A phenylalanine on one of the target's helices, with leucine, isoleucine and a second phenylalanine close by, marks the oily patch at the heart of this site. The target is an SBF1/SBF2 domain-containing protein from stony corals (Scleractinia), possibly just one domain of it, and the binder is a 90-residue miniprotein.

Target sequence: MFPVMKRLLHIFSLFLFRCNQADDFEPAKILMNMCFTFFLEVNKEGEEPARQFIVPYLREQPIWKSLRFWNAAFFDAVHSEREIPAISRDVWHSWSPQEQSEYKECDKNSTFAKLGTFLSNMKAFGLSNDTCDEFLHKMSTIADLSDGK

Starting binder: MSLEELIKNKDPDRESAEKIIEYLKKRYPDADKAASLGARGSSKYPTVVANMAALGSLVKRFVKDIEDEEERKEIRDLVEDAFIEMLKAR

Backbone model:
Amino acid sequence: MFPVMKRLLHIFSLFLFRCNQADDFEPAKILMNMCFTFFLEVNKEGEEPARQFIVPYLREQPIWKSLRFWNAAFFDAVHSEREIPAISRDVWHSWSPQEQSEYKECDKNSTFAKLGTFLSNMKAFGLSNDTCDEFLHKMSTIADLSDGK
Amino acid sequence: MSLEELIKNKDPDRESAEKIIEYLKKRYPDADKAASLGARGSSKYPTVVANMAALGSLVKRFVKDIEDEEERKEIRDLVEDAFIEMLKAR
């Protein structure tokens, strides 16, 4: 890891600790997304370029073990960060039953995909399989994603 | 100097970093948008620019609640140094 970038990530770790104490989850959500997309290419005279992700410097922060964080972040992803735009009640009522059904199914599939991504992220930050299974069950029920459907 | 020339500069300095930061502040005004660009992995700009945009937006979020001007300056200077480090490593 680059020396200056390593120092900056240490400062982010200190901020994450304070955010966990204050339940200020927005910076943690952004860092969560960066952990799986942000990398630096390291070119050495030894040959092949390597990718260096930031996860090792942030992984041990207590906020990643907080179910309050994961619940809030998933709720935001489902309701505030929709890939499918929310529609007005007037538009909804102008739609046929088939159009209404197709919208609900598409929204449900999008929500299911987000749940899978969150479970993968939670496991990457070291949450137990039992905790992840409980999260999956709870969120599936809330999002109307029951077993066998 | 164009953004492409700033990125290709092998001996960047703080002025070069400030120009990149000014471009990023204009182009990516909020952290969610900048982080989304990084997550998509696709941009007409090199990966280093997307990473700098995401980092700059995150730092903007962190410093907004810091009241101590010396602490804000220290973090801003460190961010500029990190940008220089990333540009030199290419």
């Amino acid at each position: 890891m680059f020396p200056v970038m390593k120092r900056l990530l240490h400062i982010f770790s200190l901020f994450l600790f304070r955010c966990n104490q204050a339940d200020d989850f927005e910076p943690a959500k952004i860092l969560m997304n960066m952990c799986f997309t942000f990398f630096l290419e390291v070119n050495k005279e030894g040959e092949e370029p390597a990718r260096q992700f930031i996860v090792p410097y942030l992984r041990e922060q207590p906020i990643w073990k907080s179910l309050r964080f994961w619940n809030a972040a998933f709720f935001d992803a489902v309701h505030s960060e929709r890939e499918i735009p929310a529609i007005s009640r007037d538009v909804w009522h102008s739609w046929s039953p088939q159009e209404q059904s197709e919208y609900k199914e598409c929204d449900k599939n999008s929500t299911f995909a987000k749940l899978g991504t969150f479970l993968s992220n939670m496991k990457a930050f070291g949450l137990s399989n039992d905790t992840c299974d409980e999260f999956l069950h709870k969120m599936s029920t809330i999002a109307d994603l029951s077993d066998g459907k | 100097m164009s953004l492409e020339e700033l990125i290709k500069n092998k001996d960047p300095d703080r002025e070069s970093a400030e120009k990149i930061i000014e471009y990023l502040k204009k182009r990516y005004p909020d952290a969610d948008k900048a982080a989304s660009l990084g997550a998509r992995g696709s941009s007409k700009y090199p990966t280093v620019v997307a990473n700098m945009a995401a980092l700059g937006s995150l730092v903007k979020r962190f410093v907004k609640d810091i009241e101590d001007e010396e602490e804000r300056k220290e973090i801003r200077d460190l961010v500029e140094d990190a940008f220089i480090e990333m540009l030199k490593a290419r």

All structures and binding outcomes here are computed, not measured, and may be mistaken. The binder initially meets the target through its fourth and fifth helices. Substituted residues always belong to the binder, and the partners they touch belong to the target. Each round modifies the current lead, beginning with the starting binder, and its substitutions are kept only if it becomes the new lead.

What do L78A and E85K do in round 1? Leu78 rests on Leu8, while Glu85 lies against Phe2, Pro3 and Val4 and hydrogen-bonds to the backbone of Val4 and Met5.

Result: The variant underperforms in silico, with no reliable placement on the target. Lysine cannot accept those hydrogen bonds and alanine offers less surface, so either could contribute.

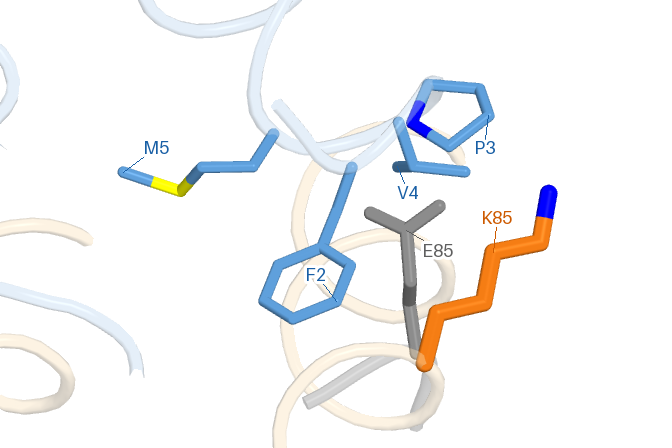
E85K overlaid on the lead's pose near target Phe2, Pro3, Val4 and Met5, with the old side chain gray, the new one orange and target residues blue. Throughout, dashed lines are the polar contacts of just the one model drawn; the text goes by what most predictions agree on, which may be fewer bonds.

Round 2 exchanges nonpolar residues with L55I, L58M, I75V and L78F: how does it fare? Leu55 touches Met5, Leu78 touches Leu8, and Leu58 sits among Phe12, Pro27, Ile30 and Leu31. Ile75 has no stable partner.

Result: By the model, it is less likely to bind, and its position is uncertain. Side-chain shape may matter as well as oiliness.

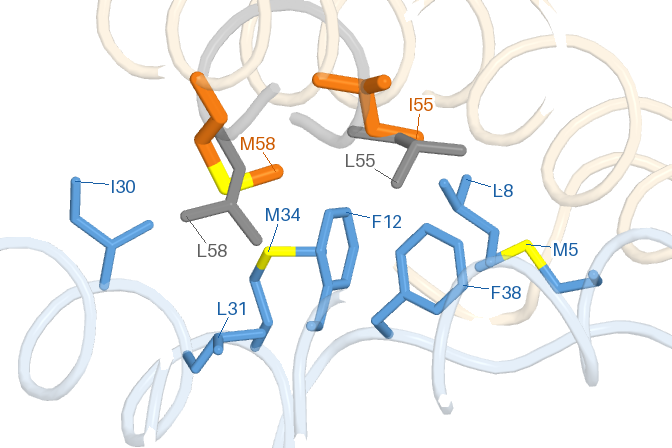
L58M and L55I overlaid on the lead's pose near target Met5, Phe12, Ile30 and Met34.

What about A31S and A39I in round 3? Ala31 makes no lasting contact, and Ala39, in a loop, only grazes Thr37.

Result: This pair underperforms in silico and yields no trustworthy complex. Such sparse contacts do not explain why.

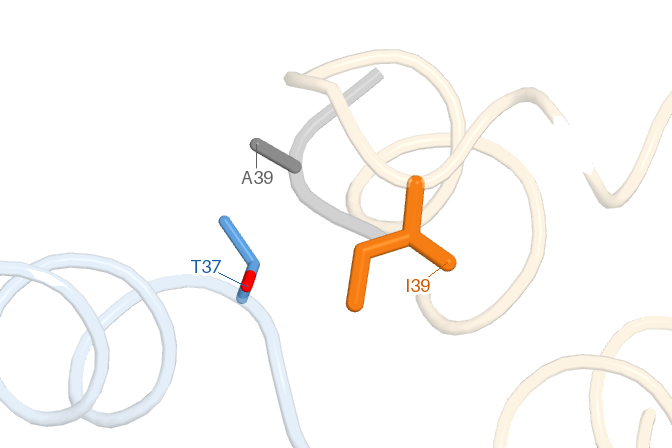
A39I overlaid on the lead's pose beside target Thr37.

Where do A31D, A54G, D81S and E85I take round 4? Ala54 rests on Met34, Asp81 brushes Val4, and Glu85 holds the backbone of Val4 and Met5. Ala31 has no regular partner.

Result: Binding is less likely, by the model, and no clear arrangement emerges. Glycine may loosen the fourth helix, and isoleucine has no hydrogen-bonding side chain.

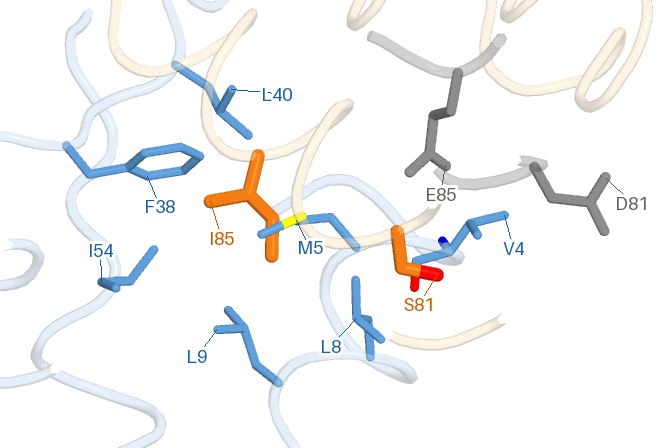
E85I and D81S overlaid on the lead's pose near target Val4, Met5 and Leu8.

How does the fifth helix respond to L78D and D81W in round 5? Leu78 covers Leu8, and Asp81 just reaches Val4.

Result: The design underperforms in silico, and its docking is unresolved. A charge beside Leu8 could be costly, as could tryptophan's bulk.

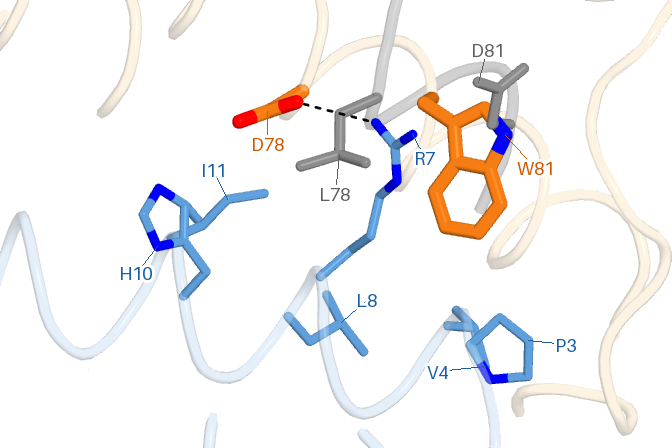
L78D and D81W near target Val4, Arg7, Leu8 and Ile11.

What follows from A39N, D65P, E71R and E85S in round 6? Ala39 skims Thr37, Glu85 meets the stretch from Phe2 to Met5, and neither Asp65 nor Glu71 has a steady partner.

Result: The model makes this variant less likely to bind and cannot place it firmly. Proline may disturb the fourth helix, though nothing isolates it.

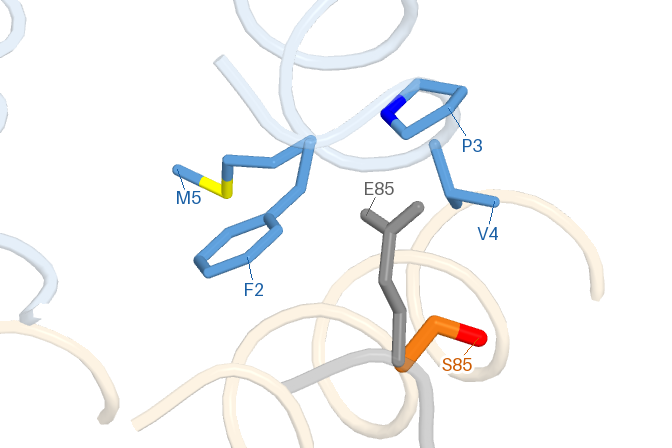
E85S overlaid on the lead's pose near target Phe2, Pro3, Val4 and Met5.

Round 7 pairs L58Q with E85D, so what happens? Leu58 occupies the hollow between Phe12, Pro27, Ile30 and Leu31, and Glu85 reaches the backbone of Val4 and Met5.

Result: It underperforms in silico, without a dependable binding mode. A polar amide probably suits that oily hollow poorly, and aspartate has a shorter reach.

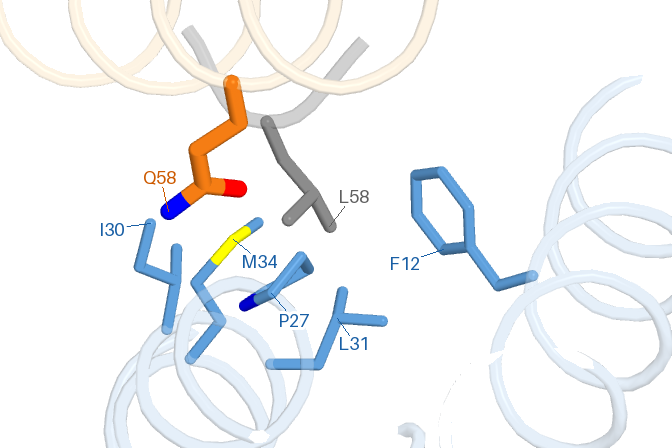
L58Q among target Phe12, Pro27, Ile30, Leu31 and Met34.

What is the effect of G38A, R61Q, D81N and E85D in round 8? Arg61 forms a salt bridge with Asp24 and leans on Pro27. Gly38 grazes Thr37, Asp81 grazes Val4, and Glu85 bonds to the nearby backbone.

Result: These leave the binder less likely to bind, by the model, and its orientation in doubt. Two charges vanish and an acid shortens, but their effects cannot be separated.

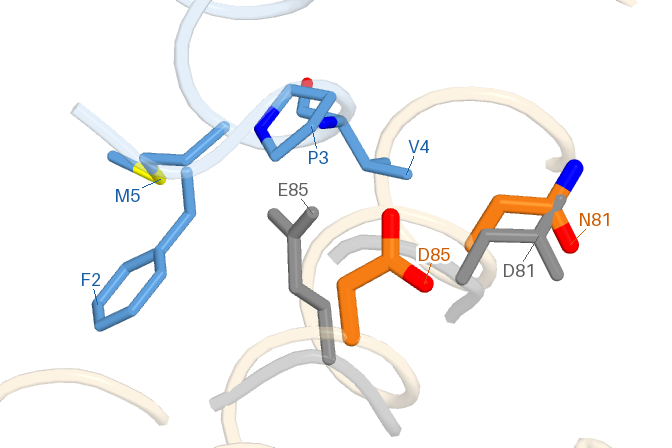
E85D and D81N overlaid on the lead's pose near target Phe2, Pro3, Val4 and Met5.

How do D32E, L58F, I66L and M86E perform in round 9? Only Leu58 has consistent partners: Phe12, Pro27, Ile30 and Leu31.

Result: Together they underperform in silico, giving no convincing complex. The ring may be too large for the hollow, although the other substitutions could affect the binder's fold.

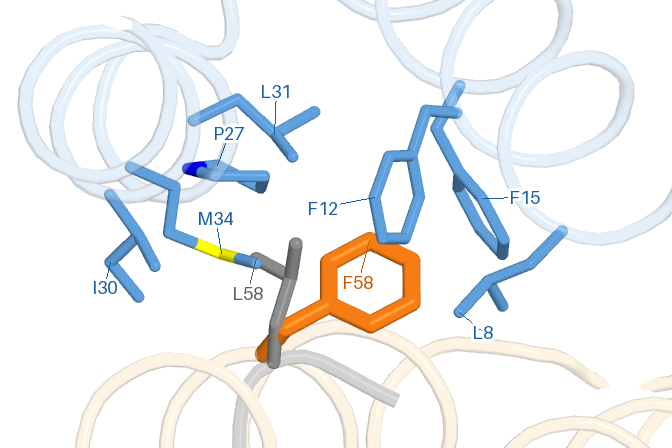
L58F near target Phe12, Phe15, Pro27, Ile30 and Leu31.

And L58F alongside A54V, L55I and E71R, in round 10? Leu58 fills its hollow, Ala54 touches Met34, Leu55 touches Met5, and Glu71 has no fixed partner.

Result: By the model, binding becomes less likely, with no settled geometry. Valine and isoleucine branch close to the backbone, which helices tend to disfavor, and the ring may add crowding.

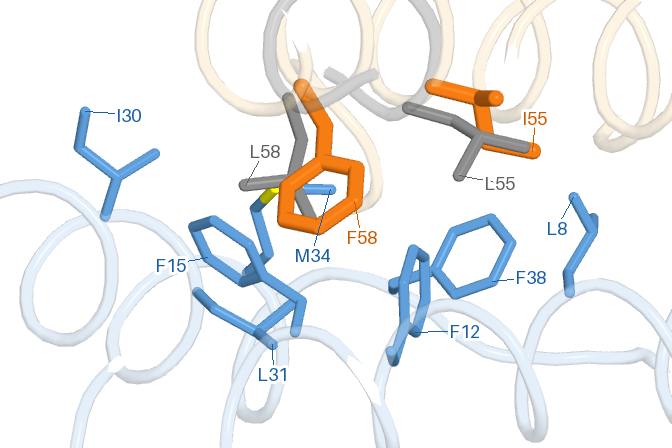
L58F and L55I near target Leu8, Phe12, Leu31, Met34 and Phe38.

What comes of R61A, A82V and E85K in round 11? Arg61 engages Asp24 and Pro27, Ala82 touches Met5, and Glu85 lies along Phe2 to Met5.

Result: The trio underperforms in silico and cannot be positioned with confidence. Losing polar links on both helices at once may be responsible.

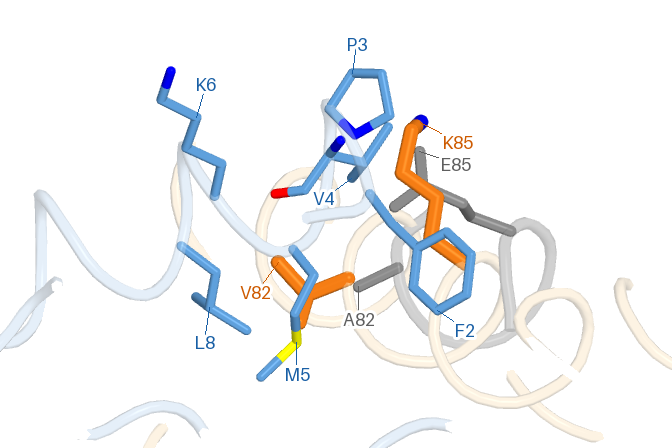
E85K and A82V overlaid on the lead's pose near target Phe2, Val4, Met5 and Leu8.

Round 12 brings A31S, N51Q and L55F: what does the model say? Asn51 lies against Phe38, Leu55 against Met5, and Ala31 has no persistent contact.

Result: This variant is less likely to bind, by the model, and its placement is unreliable. A rigid ring at position 55 may fit badly, but the cause is unresolved.

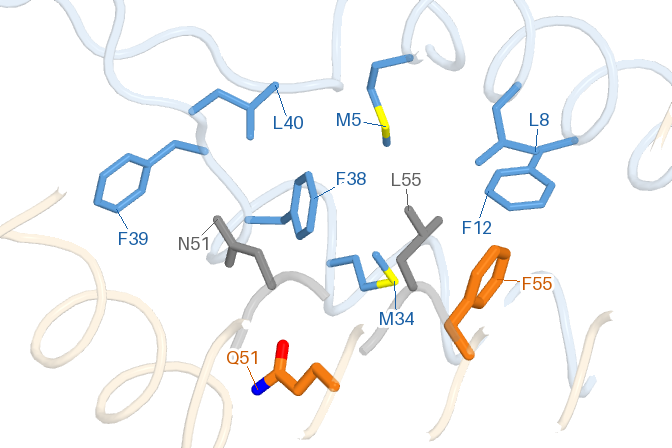
L55F and N51Q overlaid on the lead's pose near target Met5, Phe12, Phe38 and Phe39.

What do L55M and D65R do in round 13? Leu55 touches only Met5, and Asp65 has no steady partner.

Result: The pair outperforms the starting binder in silico and becomes the current lead. The binder shifts, with Met55 reaching Met5, Leu8, Phe12 and Phe38, while Arg65 lies against Pro27 and forms a salt bridge with Asp24. Binder Arg61 gives up its own bridge to Asp24, and Glu85 leaves Pro3. Flexible methionine plausibly follows the oily surface better, and arginine complements an acidic rim, but they share the credit.

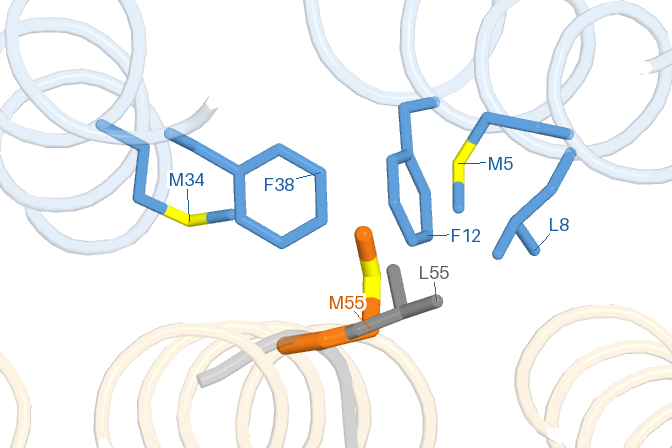
L55M among target Met5, Leu8, Phe12, Met34 and Phe38.

How do F62L and R90Y fare in round 14? Phe62 now rests on Phe12, Phe15 and Pro27, while Arg90, at the chain's end, has no lasting contact.

Result: The variant is far less likely to bind, by the model, and no credible complex remains. Leucine may be too short to span the two target rings, though the tyrosine's part is unknown.

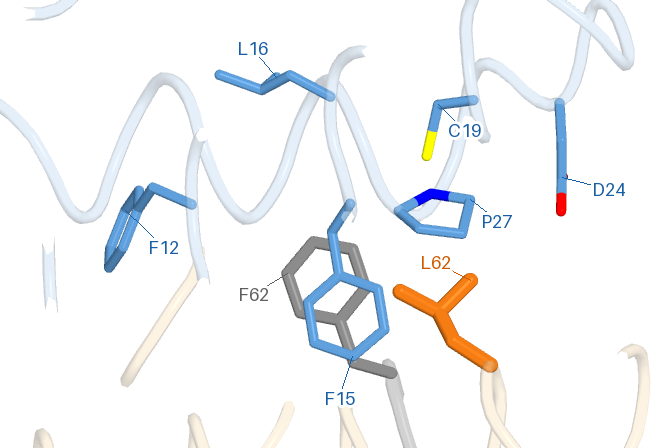
F62L near target Phe12, Phe15 and Pro27.

What happens with A54E, R61L and F62M in round 15? Ala54 touches Met34, Arg61 now pairs with Glu26 and leans on Ile30, and Phe62 meets Phe12, Phe15 and Pro27.

Result: By the model, this design is more likely to bind, and it takes over as the current lead. Glu54 keeps Met34, Leu61 lies across Glu26, Pro27 and Ile30, and Met62 retains both phenylalanines. Elsewhere, binder Met55 gains Met34, Leu58 loses Ile30 and Met34, and Asn51 loses a hydrogen bond to the Phe39 backbone. Nonpolar packing may serve position 61 as well as a salt bridge, and methionine seems long enough for position 62, but neither is tested alone.

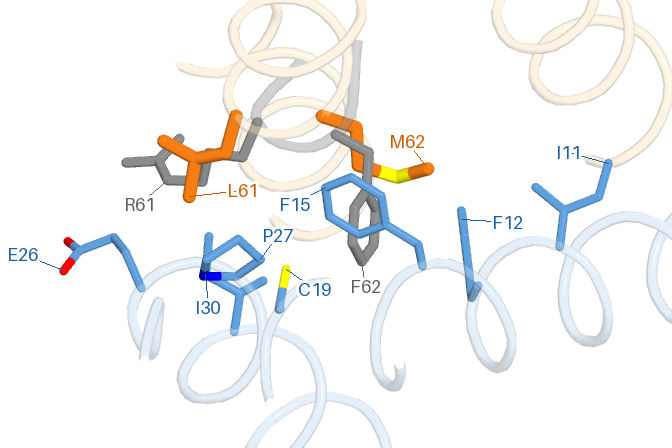
F62M and R61L near target Phe12, Phe15, Glu26, Pro27 and Ile30.

Where do N51Q, G56S, L78T and A82V leave round 16? Asn51 touches Phe38, Leu78 touches Val4, Arg7 and Leu8, and Ala82 touches Met5. Gly56 has no regular partner.

Result: The combination outperforms the current lead in silico and replaces it. Gln51 packs against Phe38 and Phe39 and hydrogen-bonds to the latter's backbone. Thr78 hydrogen-bonds to Arg7 and touches Leu8 and Ile11, Val82 meets Val4, Leu8 and Phe38, and Ser56 remains unengaged. Binder Leu58 regains Ile30 and Met34, and Arg65 adds a bridge to Glu26. Meanwhile, Val79 leaves Leu8, and Glu85 loses Phe2 and its bond to Val4.

Glutamine's reach and threonine's partly polar character probably suit these edges. Yet N51Q and A82V each appeared in an underperforming variant earlier, so their value may depend on context.

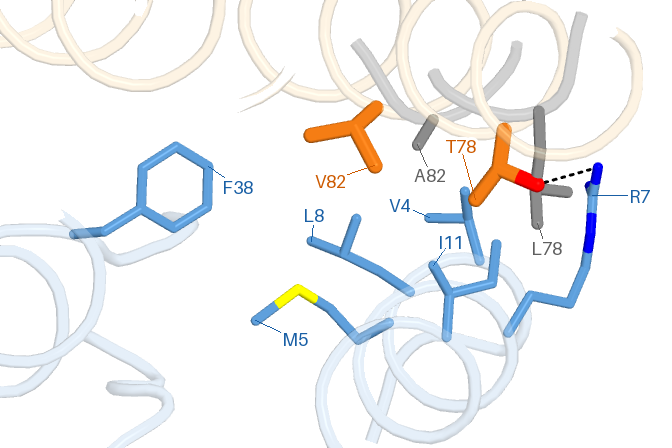
L78T and A82V near target Val4, Arg7, Leu8, Ile11 and Phe38.

What about L37F, Q51I and L58M in round 17? Leu37 has no stable contact, Gln51 holds Phe38 and the Phe39 backbone, and Leu58 touches Phe12, Pro27, Ile30, Leu31 and Met34.

Result: This variant underperforms by a wide margin in silico. The binder moves, bringing its Phe37 onto Phe2 and Met5. Ile51 keeps only Phe38, and Met58 trades Met34 for Phe15. Binder Ile66, Val79 and Val82 gain contacts, but Met55 loses Phe12, Val82 loses Phe38, and Arg65 loses its Glu26 bridge. The added packing apparently cannot make up for the lost hydrogen bond and displaced contacts.

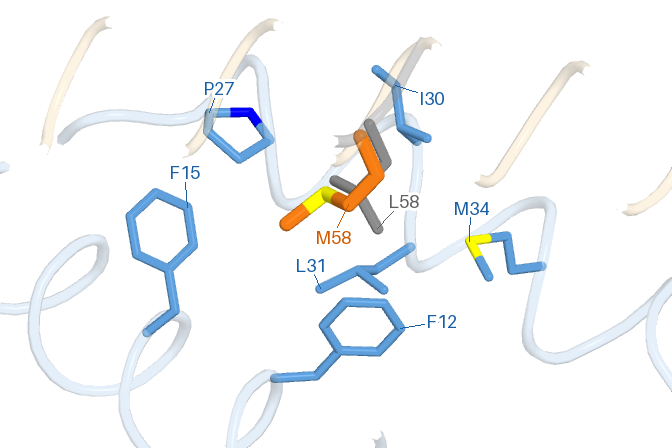
L58M among target Phe12, Phe15, Pro27, Ile30, Leu31 and Met34.

Round 18 combines A35E, M55L, L61R and M62L: with what effect? Met55 covers Leu8, Phe12, Met34 and Phe38, Leu61 lies on Glu26 and Pro27, and Met62 spans Phe12 and Phe15. Ala35 has no consistent partner.

Result: Binding is much less likely, by the model. Leu55 keeps the same partners, Arg61 bridges to Glu26 and touches Ile30, and Glu35 stays unengaged. Leu62 reaches Phe15 but not Phe12, and binder Val82 loses Phe38. As in round 14, leucine's short reach at position 62 is a suspect, while the contacts reveal no cost for M55L.

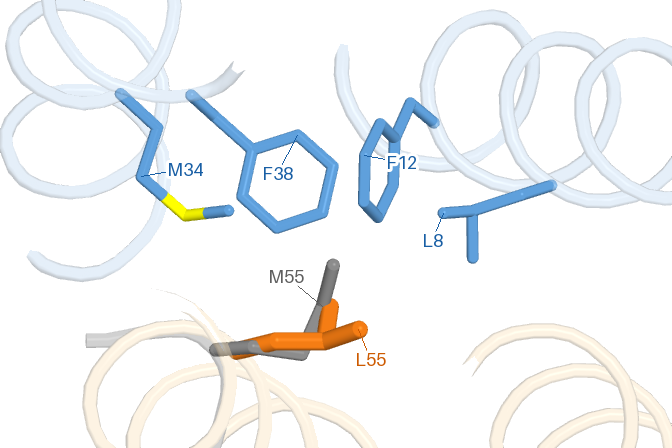
M55L among target Leu8, Phe12, Met34 and Phe38.

How do E54Q, S57N and L58N turn out in round 19? Glu54 rests on Met34 and by now hydrogen-bonds to Thr37, Ser57 brushes Ile30, and Leu58 fills the hollow between Phe12 and Met34.

Result: In silico, the design underperforms heavily. Gln54 keeps the Thr37 bond but leaves Met34, Asn57 has no steady contact, and Asn58 touches only Ile30 and Met34. The binder shifts, its Met62 moving onto Pro27, Ile30 and Leu31, while Leu61 loses Glu26 and Pro27 and Arg65 loses its Glu26 bridge. A small polar residue probably leaves the hollow poorly filled.

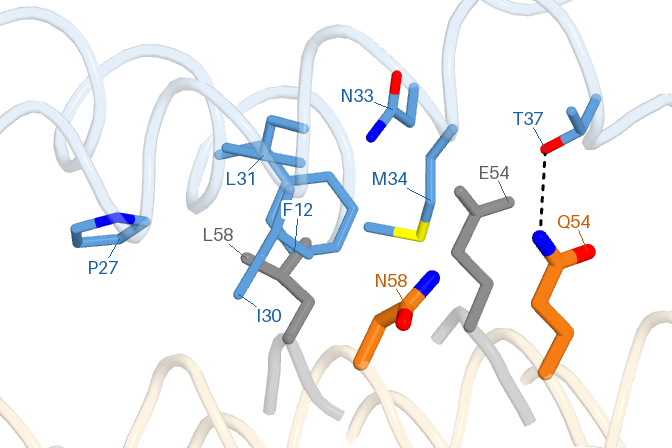
L58N and E54Q near target Phe12, Ile30, Met34 and Thr37.

The best design overall is that of round 16, which also carries the substitutions from rounds 13 and 15. It far outperforms the starting binder in silico, and its interface is predicted with confidence.

Final binder: MSLEELIKNKDPDRESAEKIIEYLKKRYPDADKAASLGARGSSKYPTVVAQMAEMSSLVKLMVKRIEDEEERKEIRDTVEDVFIEMLKAR

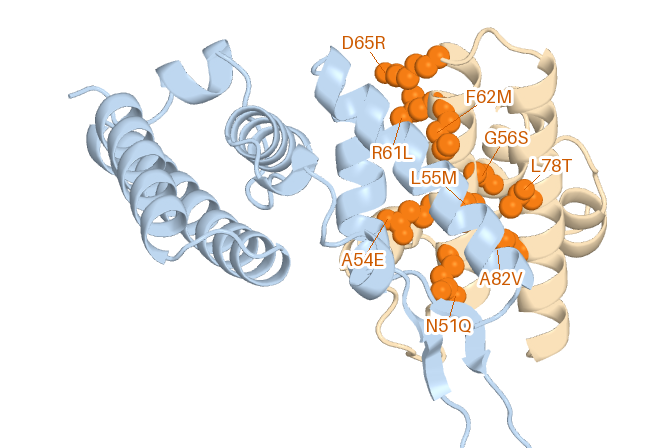
The whole final complex, with the target pale blue, the binder pale orange and side chains that differ from the start as orange spheres.

So what does this target want? The predictions favor a nonpolar core on the binder's fourth helix: Met55 across target Leu8, Phe12, Met34 and Phe38, Leu58 in the central hollow, Leu61 over Pro27, and a long side chain such as Met62 reaching both Phe12 and Phe15. The fifth helix extends this surface, with Ile75 on target Ile11, Val82 on Val4, Leu8 and Phe38, and Met86 on Phe38 and Leu40.

Around the core, they favor matched polar partners. Binder Gln51 bonds to the target's Phe39 backbone, Glu54 to Thr37, and Thr78 to Arg7. Binder Arg65 pairs with target Asp24 and Glu26, Glu71 with Arg18, and Asp81 with Arg7.

The predictions disfavor polar residues, phenylalanine or methionine at binder position 58, leucine at 62, isoleucine or phenylalanine at 55, and a side chain that cannot hydrogen-bond at 51. Because every round changes several residues together, these preferences are inferences from combinations.